Tuning a minibinder against a Staphylococcus aureus carbohydrate kinase

The target is an FGGY family carbohydrate kinase from Staphylococcus aureus, possibly a single domain of it. The site combines strands, helices and loops, with hydrophobic patches among charged residues.

Target sequence: GRPIYHASVWQSRQTQSICHELKEQGHEETFRNKTGLLLDPYFAGTKVKWILDNVDGAREKAENGDLLFGTIDTWLVWKLSGGEAHITDYSDASRTLMYNIYDLQWDDELLDLLNVPKQLLPEVKESSEIYAHTK

Starting binder, 93 residues: PSSEEFREDFLREFSALMDEIKEKGASPSEIIVRLKDFVRKYYPDMSVIFPKNPKLPGGSNGSLIVYSDSDDDDDDEDVESVLESLEDFLRRN

Modelled complex:
């Protein structure tokens, strides 16, 4: 068996509730203006919030820098670099609901609204630059 | 296609890809590109949360996988199997 952090613990309807609450609080325009995306359970930012809110100990570990977020290529680069590189590309970052596509950086306001600590997030680079780190 | 046909196709292609990489001795960059393309073909929006140091004293830290595609519980087992196979492959190489 896997430790308590298995993805199978969450349900898509739980992140729908997160999206609903953010809309009720009037934040949809903020997310759209910064990311180009609608608030939708589809995007990783809401799933990260759910995990940190609902998996015992996860938020503390994230805040201490003990957890890392990314896509499958982020994970692969991390493993193949021997734990030296935690990076993603702009395309993947832009789909998270956490990345400002106009400023090209993780957006502090969006992270605050989702209560996601910045230590969790990879550096963002061009796709070709990502693959150079694996040597 | 049924969920079992989907899973069988995924595992078959994954096994074939791993065999090809092993035989050709692909560079790390080539491995990442091919594995990324393969996983995205079957799980286009897969995200992960994982421990920075999986062997920290006093804690058992597993892989944490955020799956954003559907409510299908069977997909979670397939993703765990893929990550285990990848870890085994990377450990050996």
């Amino acid at each position: 068996g896997r430790p308590i952090y298995h993805a199978s613990v969450w349900q898509s309807r739980q992140t729908q509730s997160i999206c609903h609450e953010l809309k009720e609080q009037g934040h949809e325009e903020t997310f759209r203006n910064k990311t180009g995306l609608l608030l939708d359970p589809y995007f990783a930012g809401t799933k990260v919030k759910w995990i940190l809110d609902n998996v015992d100990g996860a938020r503390e570990k994230a805040e201490n820098g003990d957890l890392l977020f990314g896509t499958i290529d982020t994970w692969l680069v991390w493993k193949l670099s021997g734990g030296e590189a935690h990076i993603t590309d702009y395309s993947d970052a832009s789909r998270t609901l956490m990345y400002n596509i106009y400023d090209l950086q993780w957006d502090d306001e969006l992270l605050d609204l989702l209560n996601v600590p910045k230590q969790l997030l990879p550096e963002v680079k061009e796709s070709s630059e990502i693959y150079a780190h694996t040597k | 296609p049924s969920s079992e046909e989907f899973r069988e196709d995924f595992l078959r292609e994954f096994s074939a890809l791993m065999d090809e990489i092993k035989e050709k001795g692909a560079s790390p960059s080539e491995i990442i590109v091919r594995l990324k393309d393969f996983v995205r073909k079957y799980y286009p929006d897969m995200s992960v949360i994982f421990p920075k140091n999986p062997k920290l004293p006093g804690g058992s830290n597993g892989s944490l996988i955020v799956y954003s595609d559907s409510d299908d519980d069977d997909d979670d087992e397939d993703v765990e199997s893929v990550l285990e196979s990848l870890e085994d492959f990377l450990r050996r190489n």

All structures and binding outcomes here are computational estimates, and none has been measured. Each step modifies the parent, meaning the best design so far.

Step 1 makes Ser60→Leu and Glu87→Asp in the binder. Ser60, in a loop, has no lasting contact, while Glu87 in helix 3 rests on target Trp75 and forms a salt bridge with target Lys79. Predicted affinity increases, and both substitutions carry forward. Asp87 keeps the same partners and Leu60 finds none. A new salt bridge from binder Asp69 to target Lys47 may contribute.

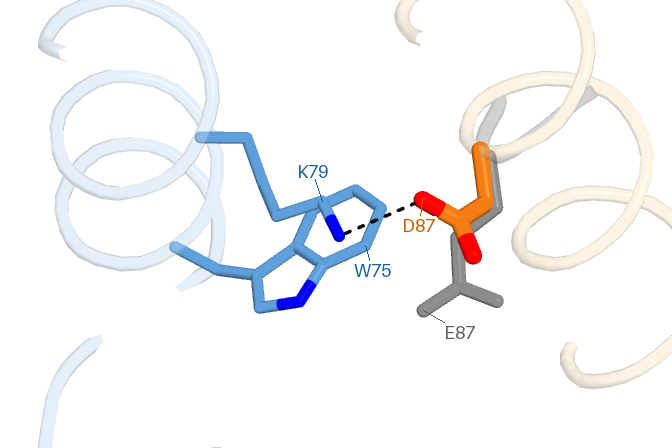
Glu87→Asp, with the old side chain gray, the new one orange, and target Trp75 and Lys79 blue. Here and below, any dashes link polar atoms that lie close in one sampled model; the text counts only contacts that most of the models share.

Step 2 pairs Phe50→Ile with Asp87→Leu. In strand 1, Phe50 lies against target Leu68, Trp75 and Trp78; Asp87 bridges to target Lys79. The variant is predicted to bind more weakly. Ile50 keeps a backbone hydrogen bond to Leu68 but stops packing against it, and uncharged Leu87 cannot form the bridge. Either loss could matter.

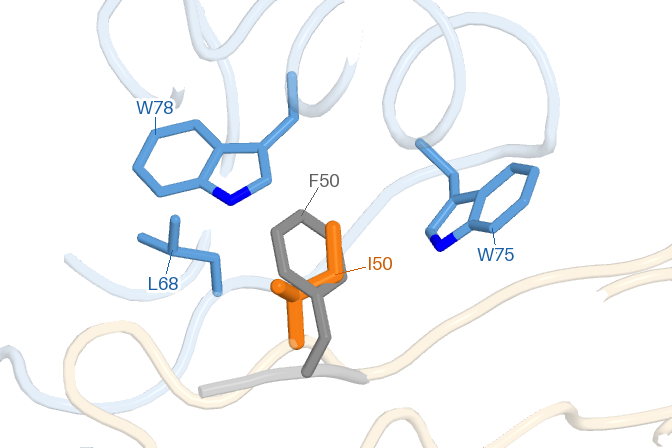
Phe50→Ile beside target Leu68, Trp75 and Trp78.

Step 3 tries Val48→Asn and Ser63→Tyr. Val48 in strand 1 pairs its backbone with target Gly70, and Ser63 in strand 2 grazes target Ile4, Tyr5 and His6. Predicted affinity decreases sharply. No reliable pose emerges, so contacts cannot explain why.

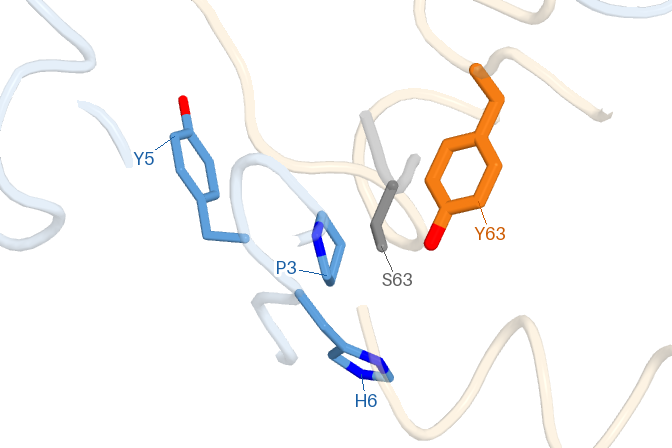
Ser63→Tyr, overlaid on the parent's pose, near target Pro3, Tyr5 and His6.

Step 4 changes helix 3 with Leu83→Phe and Asp87→Ser. Leu83 only just reaches target Ile72 and Trp75, while Asp87 holds target Lys79. Predicted affinity is about unchanged, and the parent stays. Phe83 settles against both hydrophobic residues, but Ser87 gives up the salt bridge, so a gain and a loss may cancel.

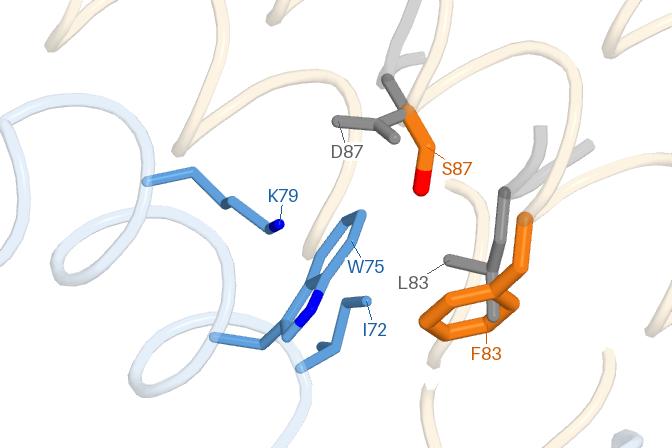
Leu83→Phe and Asp87→Ser with target Ile72, Trp75 and Lys79.

Step 5 places Pro28→Lys and Ile32→Ser in helix 2. Both original residues touch target Leu80 and Thr134, and Ile32 also meets target Leu76, Val77 and Tyr131. The variant underperforms in silico. Ser32 retains only Tyr131, which Lys28 merely brushes. A small polar side chain probably leaves this largely hydrophobic patch poorly covered.

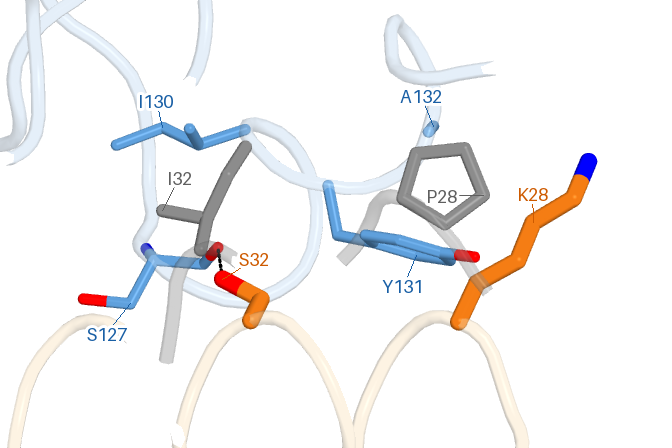
Pro28→Lys and Ile32→Ser, with the parent overlaid on the new pose, near target Ile130 and Tyr131.

Step 6 makes Ser29→Thr and Lys36→His in the same helix. Ser29 skims target Tyr131 and Thr134; Lys36 forms salt bridges with target Asp73 and Asp89. Predicted affinity decreases. Thr29 hydrogen-bonds to Thr134, and His36 to target Asp73 and Tyr131, but both bridges vanish. Histidine, shorter and mostly neutral, likely suits this acidic patch less well.

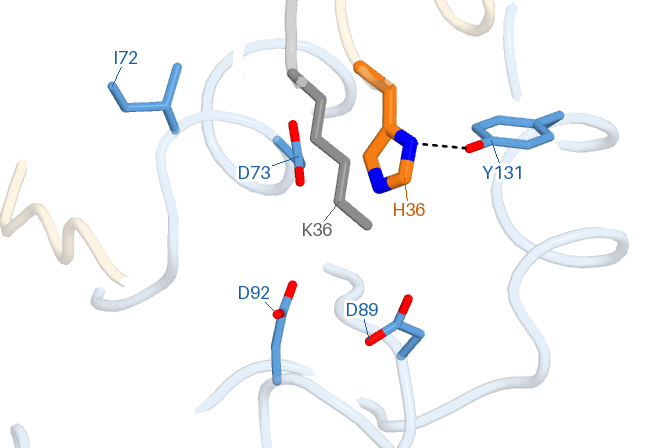
Lys36→His among target Asp73, Asp89, Asp92 and Tyr131.

Step 7 introduces two loop substitutions, Met46→Val and Ser68→Lys. Met46 lightly touches target Thr71 and Ile72, as Ser68 does target Val9, Trp10 and Lys47. The variant comes out behind in the prediction. Val46 gains packing against Ile72, but Lys68 sits near the like-charged Lys47, a possible though uncertain cause.

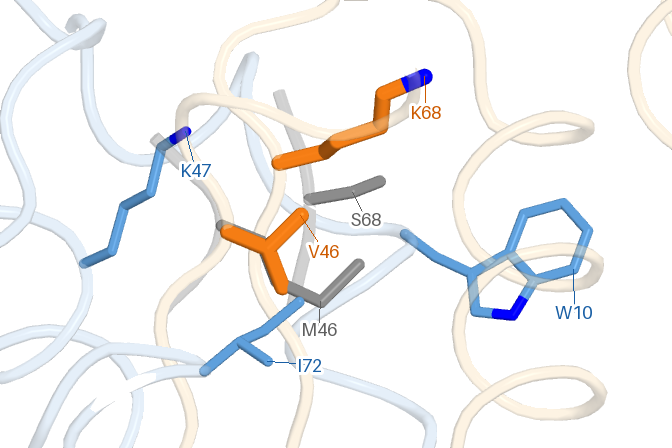
Met46→Val and Ser68→Lys with target Trp10, Lys47 and Ile72.

Step 8 combines Asp45→Gln and Pro51→Phe. Loop residue Asp45 hydrogen-bonds to target Tyr42 and bridges to target Arg95; Pro51 in strand 1 grazes target Asp66 and Leu67. Binding is predicted to weaken. Phe51 reaches a cluster including target Phe69, Trp75 and Trp78, but Gln45 disengages and binder Val48 loses its bond to target Gly70. The added ring may disturb the strand pairing.

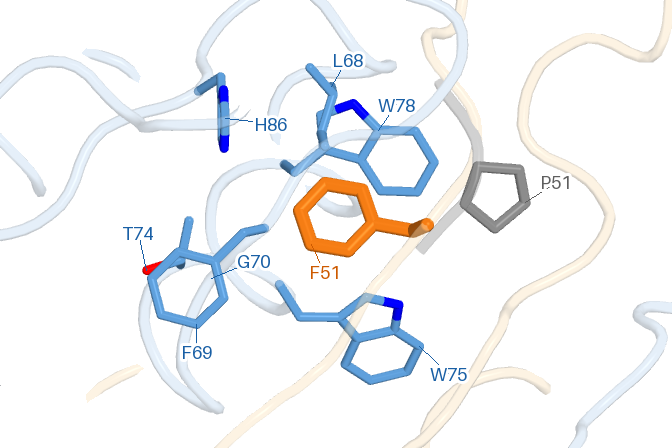
Pro51→Phe near target Leu68, Phe69, Trp75, Trp78 and His86.

Step 9 tests Phe50→Ser and Asp87→His. Both parent residues touch target Trp75, with Phe50 also on target Leu68 and Trp78, and Asp87 bridging to target Lys79. The variant is predicted to bind far more weakly. Ser50 keeps its backbone bond but leaves both tryptophans, and His87 loses the bridge. Step 2 also lacks that bridge yet suffers less, which suggests that hydrophobic bulk at position 50 matters.

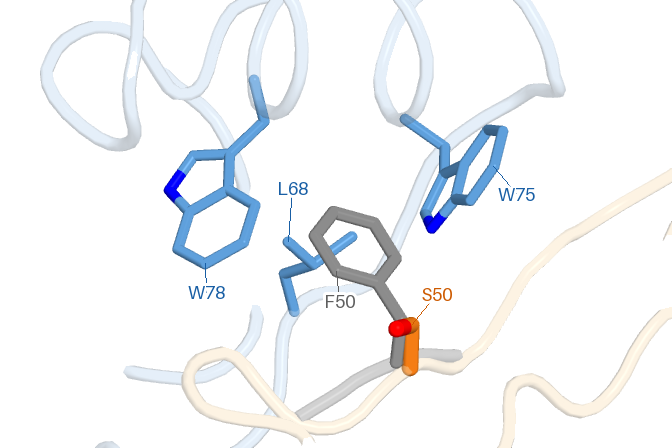
Phe50→Ser beside target Leu68, Trp75 and Trp78.

Step 10 makes Asp73→Ser and Leu83→Phe in helix 3. The binder's Asp73 has no stable partner, and Leu83 sits loosely by target Ile72 and Trp75. The variant is predicted to bind more tightly and becomes the parent. Phe83 presses against both, while Ser73 stays free. Unlike in step 4, Asp87 remains, which may let the larger ring pay off, although removing the charge at binder position 73 could also help.

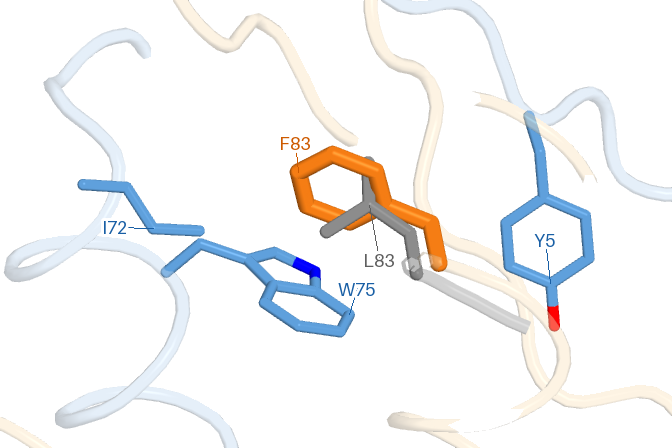
Leu83→Phe with target Tyr5, Ile72 and Trp75.

Step 11 brings Lys52→Arg and Ile65→Pro. Loop residue Lys52 contacts target Asp66, Leu68 and Trp78; Ile65 in strand 2 pairs its backbone with target His6 and touches target Ala7. Predicted affinity decreases steeply. Arg52 adds a hydrogen bond to target Gly65 but leaves Trp78, and Pro65 loses the His6 bond. Proline has no backbone NH, so broken strand pairing is a plausible cause.

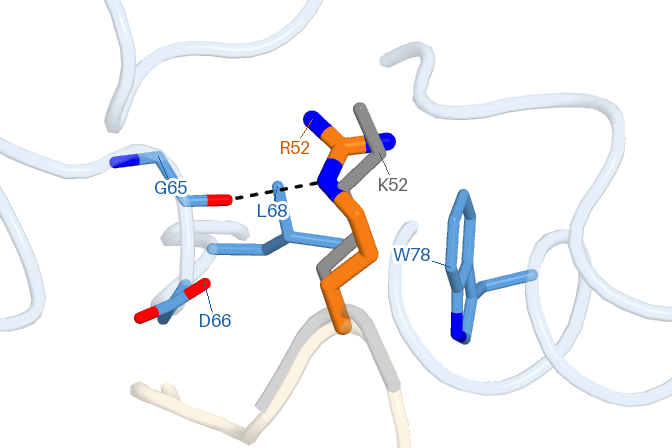
Lys52→Arg near target Gly65, Asp66, Leu68 and Trp78.

Step 12 joins Val48→Asn with Ser68→Asn. Val48 now touches target Trp75 as well as bonding to target Gly70, while Ser68 brushes target Trp10. The variant falls far behind in the prediction. Asn68 still brushes Trp10, but Asn48 keeps only the backbone bond and the pose shifts. Together with step 3, this suggests a polar side chain fits poorly at position 48.

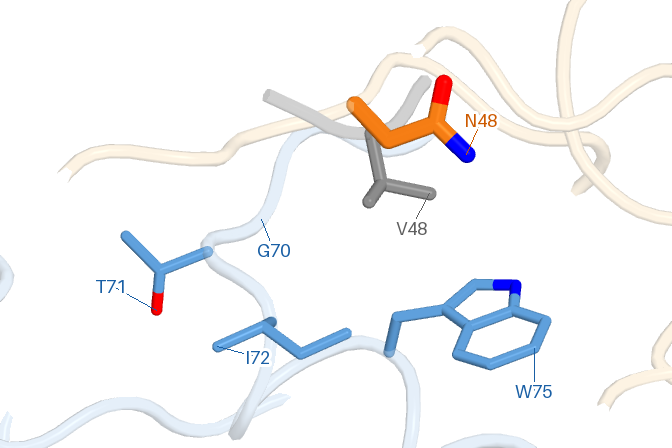
Val48→Asn beside target Gly70, Thr71, Ile72 and Trp75.

Step 13 makes Lys36→Arg and Val48→Trp. Lys36 now bridges to target Asp73, Asp89 and Asp92, and Val48 contacts target Gly70 and Trp75. The variant greatly underperforms in silico. The binder shifts, Arg36 forms none of the bridges, and Trp48 trades Trp75 for target Thr71 and Ile72. Tryptophan may be too bulky here, though the two effects cannot be separated.

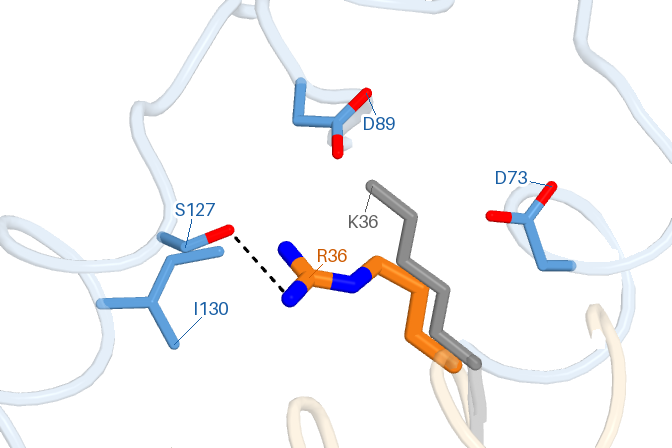
Lys36→Arg, with the parent overlaid on the new pose, near target Asp73, Asp89, Ser127 and Ile130.

Step 14 tries Pro28→Arg and Ser29→Gly in helix 2, where Pro28 rests on target Thr134 and Ser29 on target Tyr131. The variant comes out ahead in the prediction, and both substitutions are kept. Gly29 makes little contact, but Arg28 lies against target Leu80 and Thr134 and hydrogen-bonds to their backbones. Its long reach and several hydrogen-bond donors may provide what lysine, paired with Ser32 in step 5, does not.

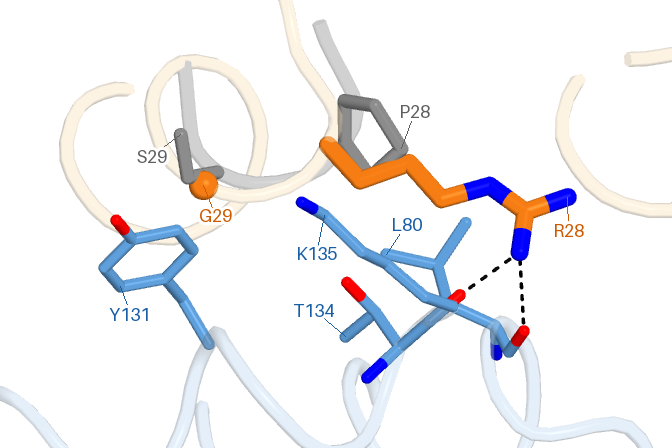
Pro28→Arg and Ser29→Gly with target Leu80, Tyr131, Thr134 and Lys135.

Step 15 pairs Asp45→Glu with Phe50→Tyr. Asp45 touches target Tyr42, and Phe50 covers target Leu68, Trp75 and Trp78. Predicted affinity decreases. Glu45 exchanges Tyr42 for a salt bridge with target Arg95, and Tyr50 keeps the ring's contacts. Burying a hydroxyl may be costly, and binder Ser63 loses a backbone bond to target Ile4, but the cause is unclear.

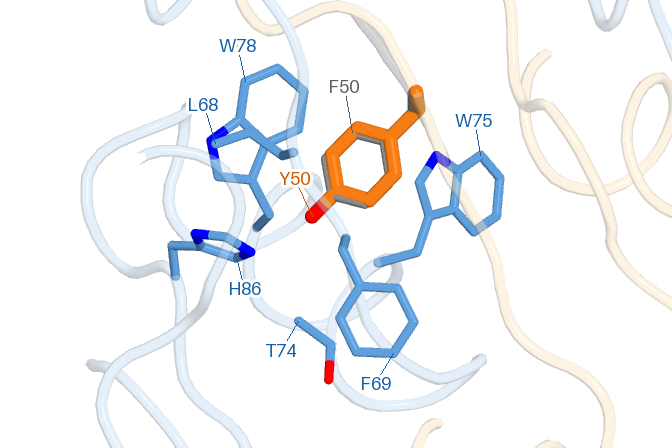
Phe50→Tyr among target Leu68, Trp75, Trp78 and His86.

Step 16 makes Val48→Ala and Pro57→Val. Val48 contacts target Gly70 and Trp75, while loop residue Pro57 skims target Lys61. The variant is predicted to bind much more weakly. Val57 remains peripheral, and Ala48 keeps the backbone bond but no longer reaches Trp75. Alanine is probably too small.

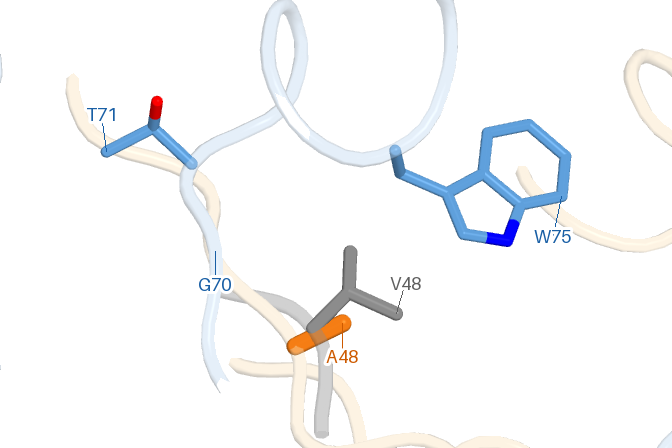
Val48→Ala beside target Gly70, Thr71 and Trp75.

The best design comes from step 14 and is predicted to bind far more tightly than the start. It carries Pro28→Arg, Ser29→Gly, Ser60→Leu, Asp73→Ser, Leu83→Phe and Glu87→Asp.

Final sequence: PSSEEFREDFLREFSALMDEIKEKGASRGEIIVRLKDFVRKYYPDMSVIFPKNPKLPGGLNGSLIVYSDSDDSDDDEDVESVFESLDDFLRRN

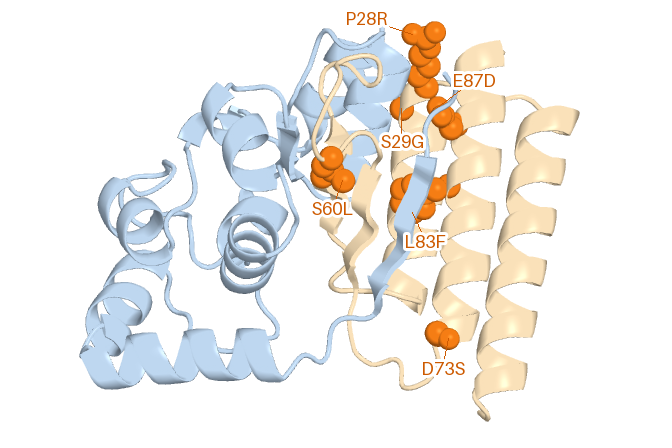
The final complex, with the target pale blue, the binder pale orange and the substituted side chains as orange spheres.

The predictions favor a binder that pairs its strands with the target's backbone and surrounds target Trp75 with well-fitted hydrophobic side chains: valine at 48 and phenylalanine at 50 and 83. In helix 2 they favor Ile32 on the patch around target Leu80, Arg28 bonding to the nearby backbone, and Lys36 facing the target's aspartates. They also favor Asp87 opposite target Lys79 and Asp45 beside target Tyr42.

They disfavor polar, smaller or much larger residues at binder position 48, serine at 32 or 50, and proline within strand 2. Because the substitutions come in pairs, each preference is an inference, best supported at positions 48 and 50.